# Side-chain swaps in a minibinder designed against a Coxiellaceae adenylyltransferase

Target, a probable nicotinate-nucleotide adenylyltransferase from Coxiellaceae: MFPLLGLFGGTFDPIHKGHLALANELIQKLPSLTEIQFIPSRQPPHRPSPLASPADRLEMIKRAIANQPNLILNDVEIKGNDISYTINTLKILRPLFLTHALCFILSTDAFADFKHWHQSSVILEYCHLIVVNRPNYRLPQQPWLSDLLSHHQTENAEDLGRFQFGKIFFQTLSPRPISATQIRHYLAKGDYEIVAPLLPKTVLTYIKAHKLYQQ

Starting binder, 65 residues: MDKEDIELLKRLIRDKKKLDKYYTKLRREGKDSQADIAARQLEVTAAMIEEQKRKIARKAKEENQ

Predicted complex (target, then binder):
């Protein structure tokens, strides 16, 4: 059985309690998943540049996970010079973790658009996908998705440890109605009391000290 | 002696050798952040090798009783 390594990509602009809750609940529900690496993007391929600098986003993640040894910051995408395509990150990480099964963690919304990811047909040669969904979510009915699932989907979590790559596993987690976009909106308006329960205290302190997300 | 246990040990040793070569390449190319990750994984893999050796030794002792 291969030990599992979780890969949690995102902009994290900023990281918030929703991200932490998702990661912690996933580890709780999948005991063989003992570590999740947060991998902030330098420049997401289909989105505007993040508002906070790469350095600020790294520091905020570092503060958010400081007391959680199973959550690791991985700066490989920030240190790169390229657009943050997942396949390129996997090509870097695969030879570093030869003894592990890599599990790329993504939401059902992101998975519904998976066909359009750069070199998406190759991604499952490098990792498994753990698709995090909320209760009662239904994927769009599209032929490419049905075909992909027929070849790769497993309902048995132990398959993630039996194979190093090539499986798609759906994990239902508790809803987390926290959005970085909404947090940035409130911060731009100076509404710190609304934001305070949504962020780790050390992250909010950093945001204030560095005047991030102000209009 | 469990063939699966021996094959896992062989795989871990092979993987550690590949990672050691990759680590050297990363340092030569100045990719120090990735090389630091490789160095940590070399330590992890070495520990896995030693634990697997102990497991094989325990099972061999049990089979001879």
């Amino acid at each position: 059985m291969f030990p599992l390594l979780g890969l949690f990509g995102g902009t994290f602009d900023p990281i918030h309690k929703g991200h932490l809750a998702l990661a912690n609940e996933l580890i709780q529900k999948l005991p063989s998943l003992t570590e999740i690496q947060f991998i902030p993007s330098r420049q997401p391929p289909h989105r505007p540049s993040p508002l906070a600098s790469p350095a600020d986003r790294l520091e905020m993640i570092k503060r958010a996970i400081a007391n959680q040894p199973n959550l690791i910051l991985n700066d490989v995408e920030i240190k790169g010079n390229d657009i943050s395509y997942t396949i390129n990150t996997l090509k870097i990480l695969r030879p570093l973790f030869l003894t592990h099964a890599l599990c790329f963690i993504l939401s059902t919304d992101a998975f519904a658009d998976f066909k359009h990811w750069h070199q998406s047909s190759v991604i499952l040669e490098y990792c498994h996908l753990i698709v995090v969904n909320r209760p009662n979510y239904r994927l769009p009915q599209q032929p490419w998705l049905s075909d992909l699932l027929s070849h790769h989907q497993t309902e048995n979590a132990e398959d993630l440890g039996r194979f190093q790559f090539g499986k798609i596993f759906f994990q239902t987690l508790s809803p987390r109605p926290i959005s970085a976009t909404q947090i940035r909106h409130y911060l731009a308006k100076g509404d710190y009391e609304i934001v305070a329960p949504l962020l780790p205290k050390t992250v909010l302190t950093y945001i204030k000290a560095h005047k991030l997300y102000q209009q | 002696m469990d063939k699966e246990d021996i094959e896992l040990l062989k795989r871990l040793i092979r993987d550690k050798k590949k990672l050691d070569k990759y680590y050297t390449k990363l340092r030569r190319e100045g990719k120090d952040s990735q090389a630091d990750i490789a160095a940590r994984q070399l330590e992890v893999t070495a520990a896995m090798i030693e634990e697997q050796k102990r497991k094989i030794a325990r099972k061999a002792k049990e089979e001879n009783q």

The site centred on a largely hydrophobic stretch of the target, with Ile92, Pro95 and Leu96 in a helix and Phe97, Leu98 and Thr99 in the following loop. The binder's first helix set Arg11 against target Phe2, Leu12 against Thr99, Asp15 and Lys18 against Leu98, and Tyr22 against Pro95 and Leu96. Its second helix placed Gln34 on target Ile92, Ile37 on Leu96 and Phe97, Gln41 on Phe97 and Met48 on Thr99, while Ser33 hydrogen-bonded to target Asp75.

All structures and binding outcomes here were predicted by computer, and none was measured. Each round applied swaps to the working design, the best binder up to that point, and was compared with it.

## The rim and the approach to target Ile92

In round 1, leucine 8 to glutamate ranked better and entered the working design. Neither side chain made a lasting contact with the target from this first-helix position, so the contacts did not explain the gain. A charged residue may simply have suited a position outside the interface.

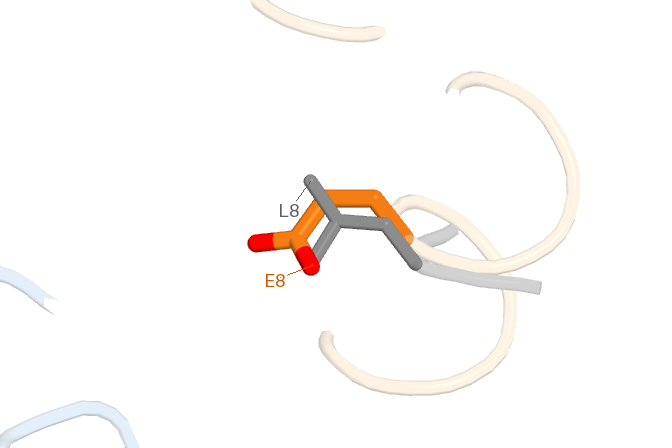
Leucine 8 to glutamate, with the old side chain gray and the new one orange; target residues, blue in other close-ups, are too distant to appear. These views use one predicted model apiece and draw its polar contacts as dashes; a bond that most other predictions lack is treated as absent in the text.

Round 2 changed arginine 40 to tyrosine and was predicted to weaken binding greatly. Binder Arg40, in the second helix, had no consistent target partner at this stage, yet the variant could not be placed reliably on the target. Removing a positive charge near target Glu35 was one possible cause.

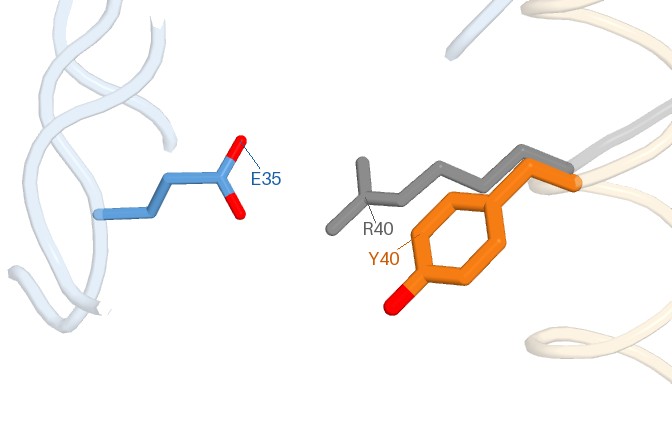
Arginine 40 to tyrosine, shown with target Glu35.

Glutamine 34 to glutamate, in round 3, ranked far worse. Binder Gln34 had rested on target Ile92, whereas the glutamate only grazed Ile92 and Leu96. Next door, binder Ser33 switched its hydrogen bond from target Asp75 to Lys79. Because the swap added charge with little change in size, it may have shifted how this version of the helix sat on the target.

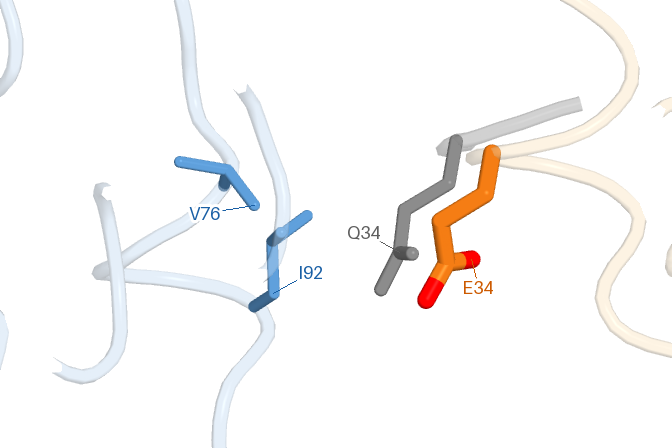
Glutamine 34 to glutamate, beside target Val76 and Ile92.

## The patch at target Pro95, Leu96 and Phe97

Round 4, leucine 19 to tryptophan, brought a large predicted loss. Binder Leu19 had lain against target Leu96 from the first helix, and with tryptophan no dependable binding arrangement emerged. The bulky indole probably did not fit the space that leucine occupied.

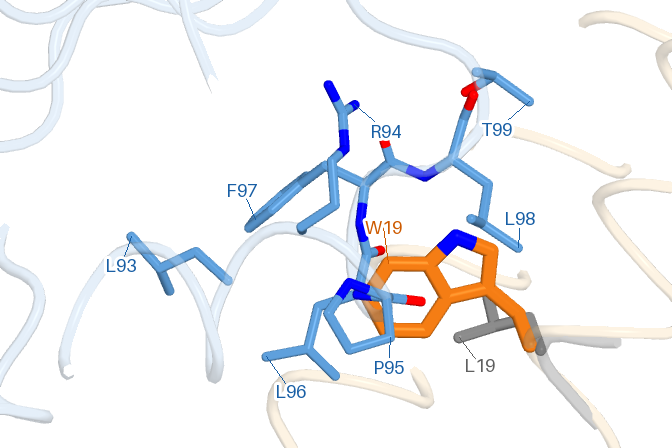
Leucine 19 to tryptophan, overlaid on the earlier pose, with target residues Leu93 through Thr99.

Round 5 paired tyrosine 22 to phenylalanine with glutamine 41 to methionine, and came out far behind in the prediction. Binder Tyr22 had covered target Pro95 and Leu96, and Gln41 had met target Phe97, but the variant's placement was uncertain. Both swaps removed polar groups, so greater hydrophobicity was no guarantee of a better fit to this patch. Their separate effects were not resolved.

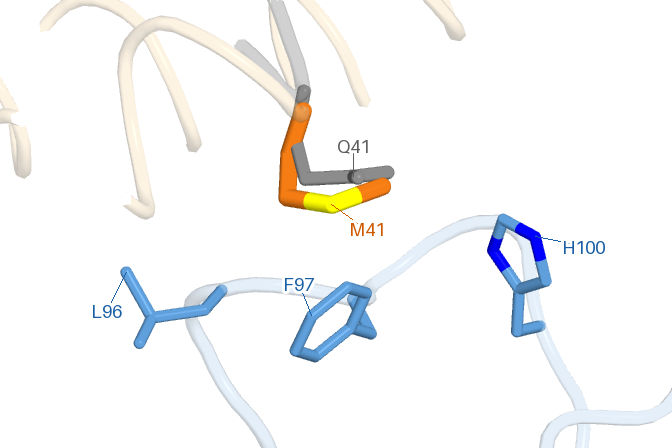
Glutamine 41 to methionine, superimposed on the earlier pose, with target Leu96, Phe97 and His100.

In round 6, tyrosine 22 to asparagine ranked far worse. The complex was no longer modelled with confidence. A short, polar amide was presumably a poor substitute for the ring that had covered the nonpolar surfaces of target Pro95 and Leu96.

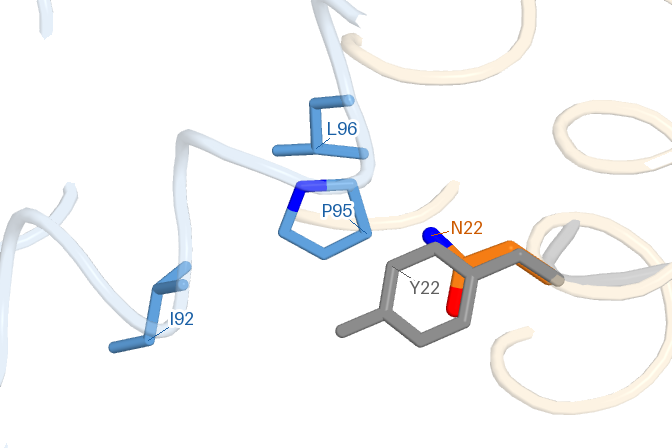
Tyrosine 22 to asparagine, overlaid on the earlier pose, with target Ile92, Pro95 and Leu96.

Round 7 combined glutamate 8 to alanine, tyrosine 22 to leucine and glutamine 41 to arginine, giving a variant expected to be a much weaker binder. It found no well-defined position on the target. The residues facing target Pro95, Leu96 and Phe97 had changed together, and this round alone could not assign the loss to one swap.

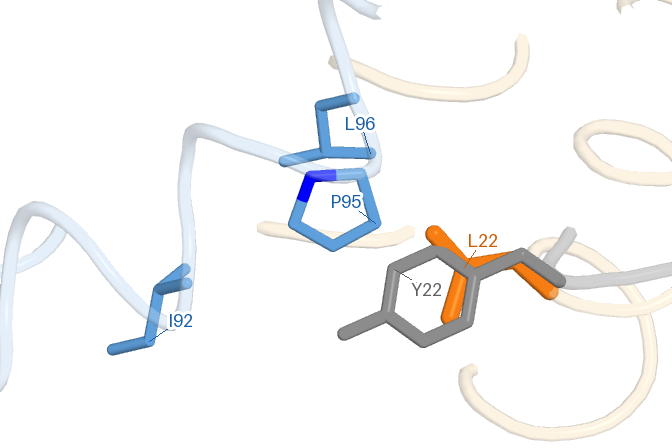
Tyrosine 22 to leucine, shown with target Ile92, Pro95 and Leu96.

## Polar positions along the second helix

Glutamate 51 to arginine, in round 8, left the ranking essentially unchanged and was not retained. Neither residue engaged the target steadily, consistent with a position that tolerated charge reversal.

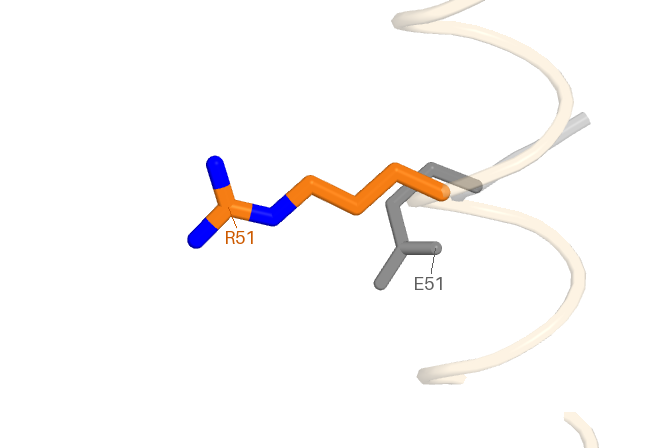
Glutamate 51 to arginine, with no target residue near enough to draw.

Round 9 introduced serine 33 to aspartate and arginine 40 to glutamine, at a large predicted loss. No reliable complex was obtained. Binder Ser33 had hydrogen-bonded to target Asp75, and an aspartate there could have set two negative charges against each other. The simultaneous removal of binder Arg40 could also have been responsible.

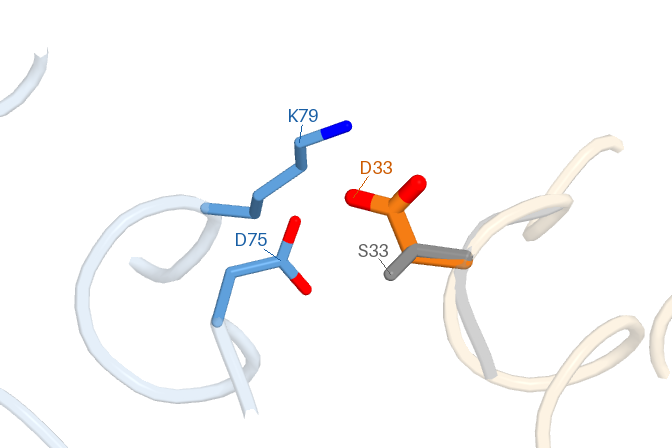
Serine 33 to aspartate, laid over the earlier pose, with target Asp75 and Lys79.

In round 10, tyrosine 22 to leucine with aspartate 36 to asparagine came out ahead in the prediction, and both were carried forward. Binder Leu22 kept the contacts with target Pro95 and Leu96, so an aromatic ring was not required to cover them. Binder position 36 had no persistent partner before or after, although losing its negative charge may have helped near the site's acidic residues. Neither swap was tested alone.

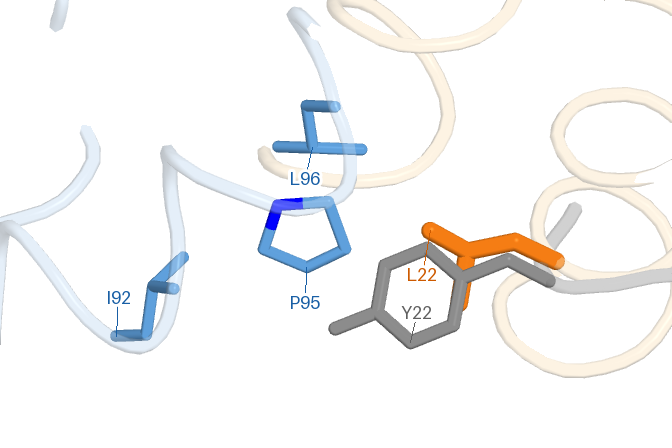
Tyrosine 22 to leucine, beside target Ile92, Pro95 and Leu96.

## The stretch from target Leu96 to Thr99

Round 11, glutamine 41 to arginine, was predicted to weaken binding sharply. The arginine stayed against target Phe97 and added a hydrogen bond to the backbone of target Leu96. However, binder Arg11, Leu12 and Asp15 lost their respective contacts with target Phe2, Thr99 and Leu98. The longer side chain seemed to gain a local bond at the cost of displacing the first helix, and it may also have contributed to the loss in round 7.

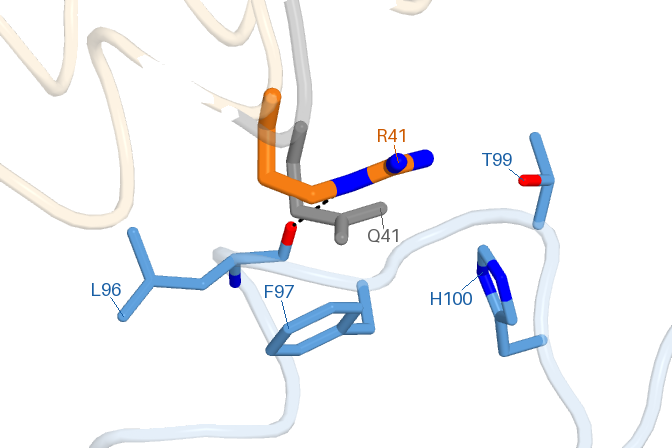
Glutamine 41 to arginine, with target Leu96, Phe97, Thr99 and His100.

Leucine 12 to alanine, isoleucine 37 to glutamate and threonine 45 to serine together ranked far worse in round 12. Binder Leu12 had leaned on target Thr99, which binder Thr45 only brushed, and Ile37 had sat against target Leu96 and Phe97. The variant could not be positioned with any certainty. Burying a carboxylate against hydrophobic side chains was a plausible cause, though the two shortened residues may have shared responsibility.

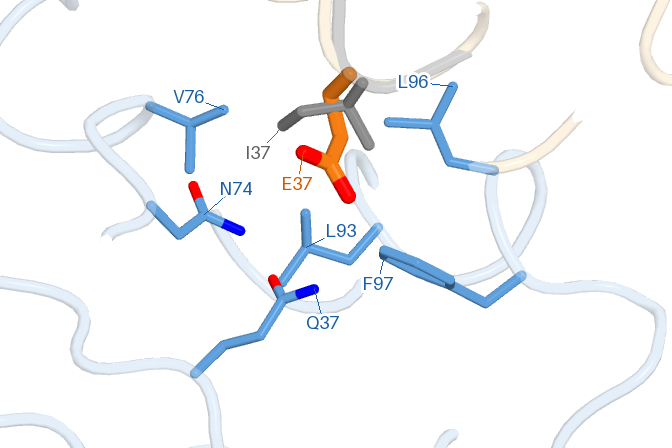
Isoleucine 37 to glutamate, overlaid on the earlier pose, among target residues including Val76, Leu93, Leu96 and Phe97.

Round 13 joined leucine 19 to alanine with leucine 26 to phenylalanine and fell far behind in the prediction. Binder Ala19 lost its hold on target Leu96, while Phe26 settled against that residue, which Leu26 had scarcely reached. Binder Gln34 moved from target Ile92 to Val76, and Gln41 gained a hydrogen bond to target Thr99. The new contacts did not compensate. Taken with round 4, this suggested that position 19 suited a medium-sized hydrophobic residue, although the alanine was not isolated.

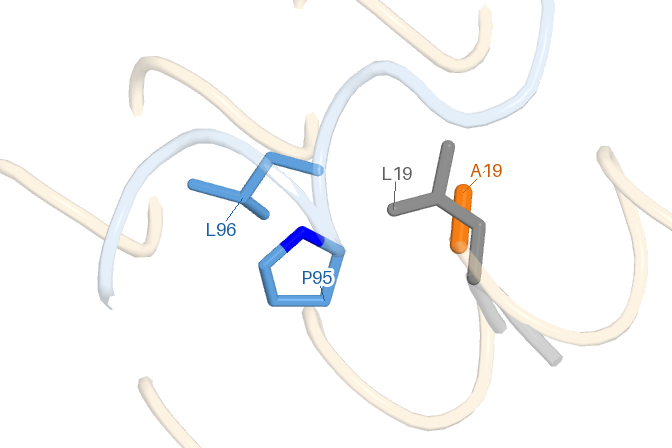
Leucine 19 to alanine, shown with target Pro95 and Leu96.

In round 14, aspartate 15 to alanine, aspartate 32 to glutamate and alanine 35 to valine produced a predicted gain, and all joined the working design. Binder Asp15 had by then been lying against target Leu98 and Thr99, which alanine touched only lightly. Binder positions 32 and 35 made no sustained target contact in either form. Removing a charge beside target Leu98 may have helped, as may the greater helix propensity of alanine and glutamate over aspartate, but no single swap could be credited.

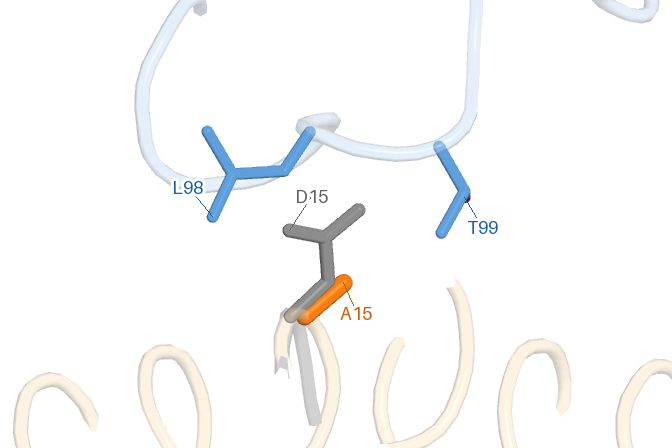
Aspartate 15 to alanine, beside target Leu98 and Thr99.

## The flank near target Val76 and the binder's outer positions

Round 15 repeated glutamine 34 to glutamate, which now ranked about level with the working design and was not adopted. The glutamate preserved the contact with target Ile92 that had faded in round 3. Its effect therefore appeared to depend on the surrounding binder sequence, which had since changed at nearby positions 32, 35 and 36, among others.

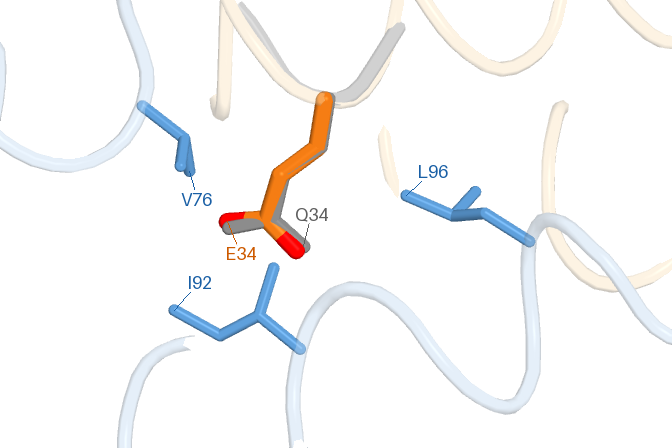
Glutamine 34 to glutamate, with target Val76, Ile92 and Leu96.

Round 16 combined glutamate 4 to lysine, lysine 16 to tyrosine and glutamine 34 to glutamate, with no appreciable change in predicted binding. Binder positions 4 and 16 formed no stable target contacts before or after. Binder Glu34 reached target Val76 and Leu96 as well as Ile92, but the broader contact came with no net advantage, and none of the swaps was kept.

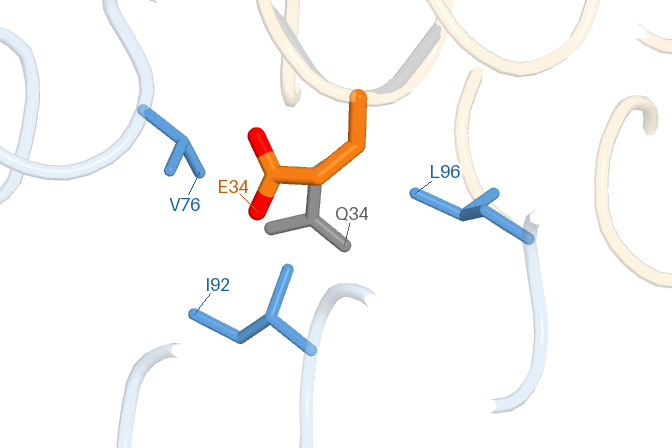
Glutamine 34 to glutamate in the combined variant, with target Val76, Ile92 and Leu96.

Alanine 57 to glutamate, in round 17, made little difference to the ranking and was left out. This position, late in the binder's second helix, had no regular target partner with either side chain.

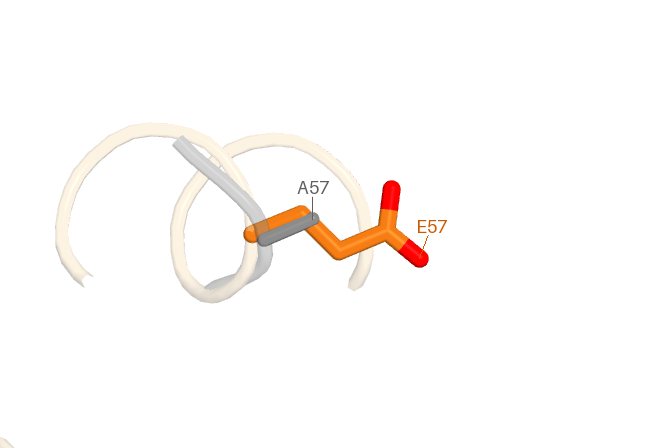
Alanine 57 to glutamate, with no target residue within drawing distance.

Round 18 returned to arginine 40 to tyrosine, and the variant was expected to be a weaker binder. In the working design, Arg40 now formed a salt bridge with target Glu35 and lay against target Ile72, both on strands. Tyrosine kept neither contact. Together with round 2, this pointed to a preference for a long, positively charged side chain.

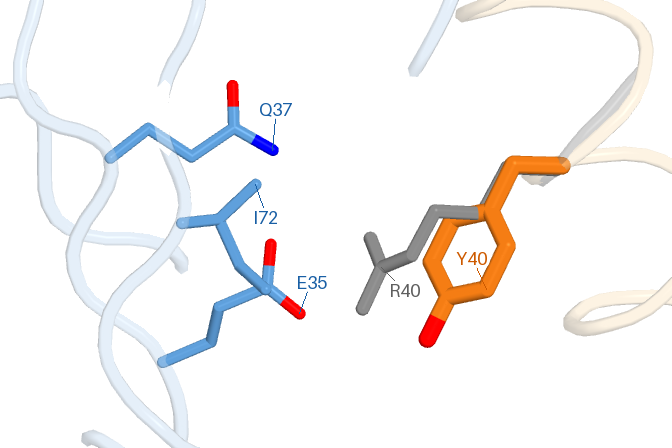
Arginine 40 to tyrosine, shown with target Glu35, Gln37 and Ile72.

## The whole interface

The best design was the one from round 14, which ranked far better than the start. It carried leucine 8 to glutamate, aspartate 15 to alanine, tyrosine 22 to leucine, aspartate 32 to glutamate, alanine 35 to valine and aspartate 36 to asparagine.

Final binder: MDKEDIEELKRLIRAKKKLDKLYTKLRREGKESQVNIAARQLEVTAAMIEEQKRKIARKAKEENQ

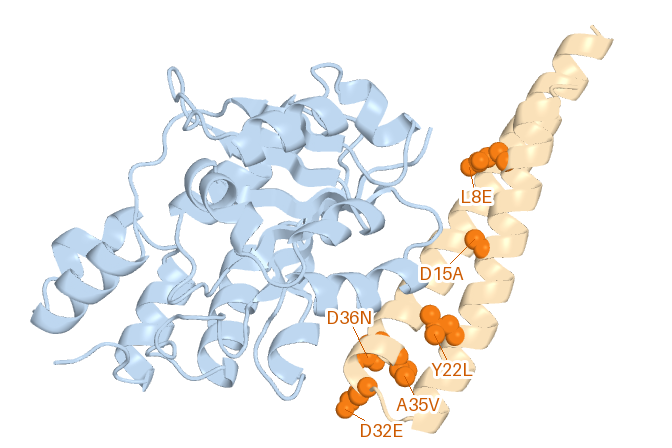
The final complex, with the target pale blue, the binder pale orange and side chains that differ from the start as orange spheres.

The predictions favored medium-sized aliphatic residues over target Pro95, Leu96 and Phe97, supplied by binder Leu19, Leu22 and Ile37, with neutral Gln41 against target Phe97. Around this core, binder Leu12 met target Thr99, Met48 met Pro3 and Thr99, and the long side chains of binder Arg11 and Lys18 lay on target Phe2 and Leu98. On the more polar flank, they favored a small hydroxyl at binder position 33 for target Asp75 and Lys79, arginine at 40 for target Glu35, and glutamine at 34, which held target Ile92 more consistently than glutamate did.

The predictions argued against tryptophan at binder position 19, asparagine at 22, tyrosine at 40 and arginine at 41. Alanine at 19 and acidic residues at 33 or 37 were also suspect, though tested only alongside other swaps. The predicted gains preserved the core contacts while adjusting the residues around them, whereas an added hydrogen bond did not make up for packing lost elsewhere.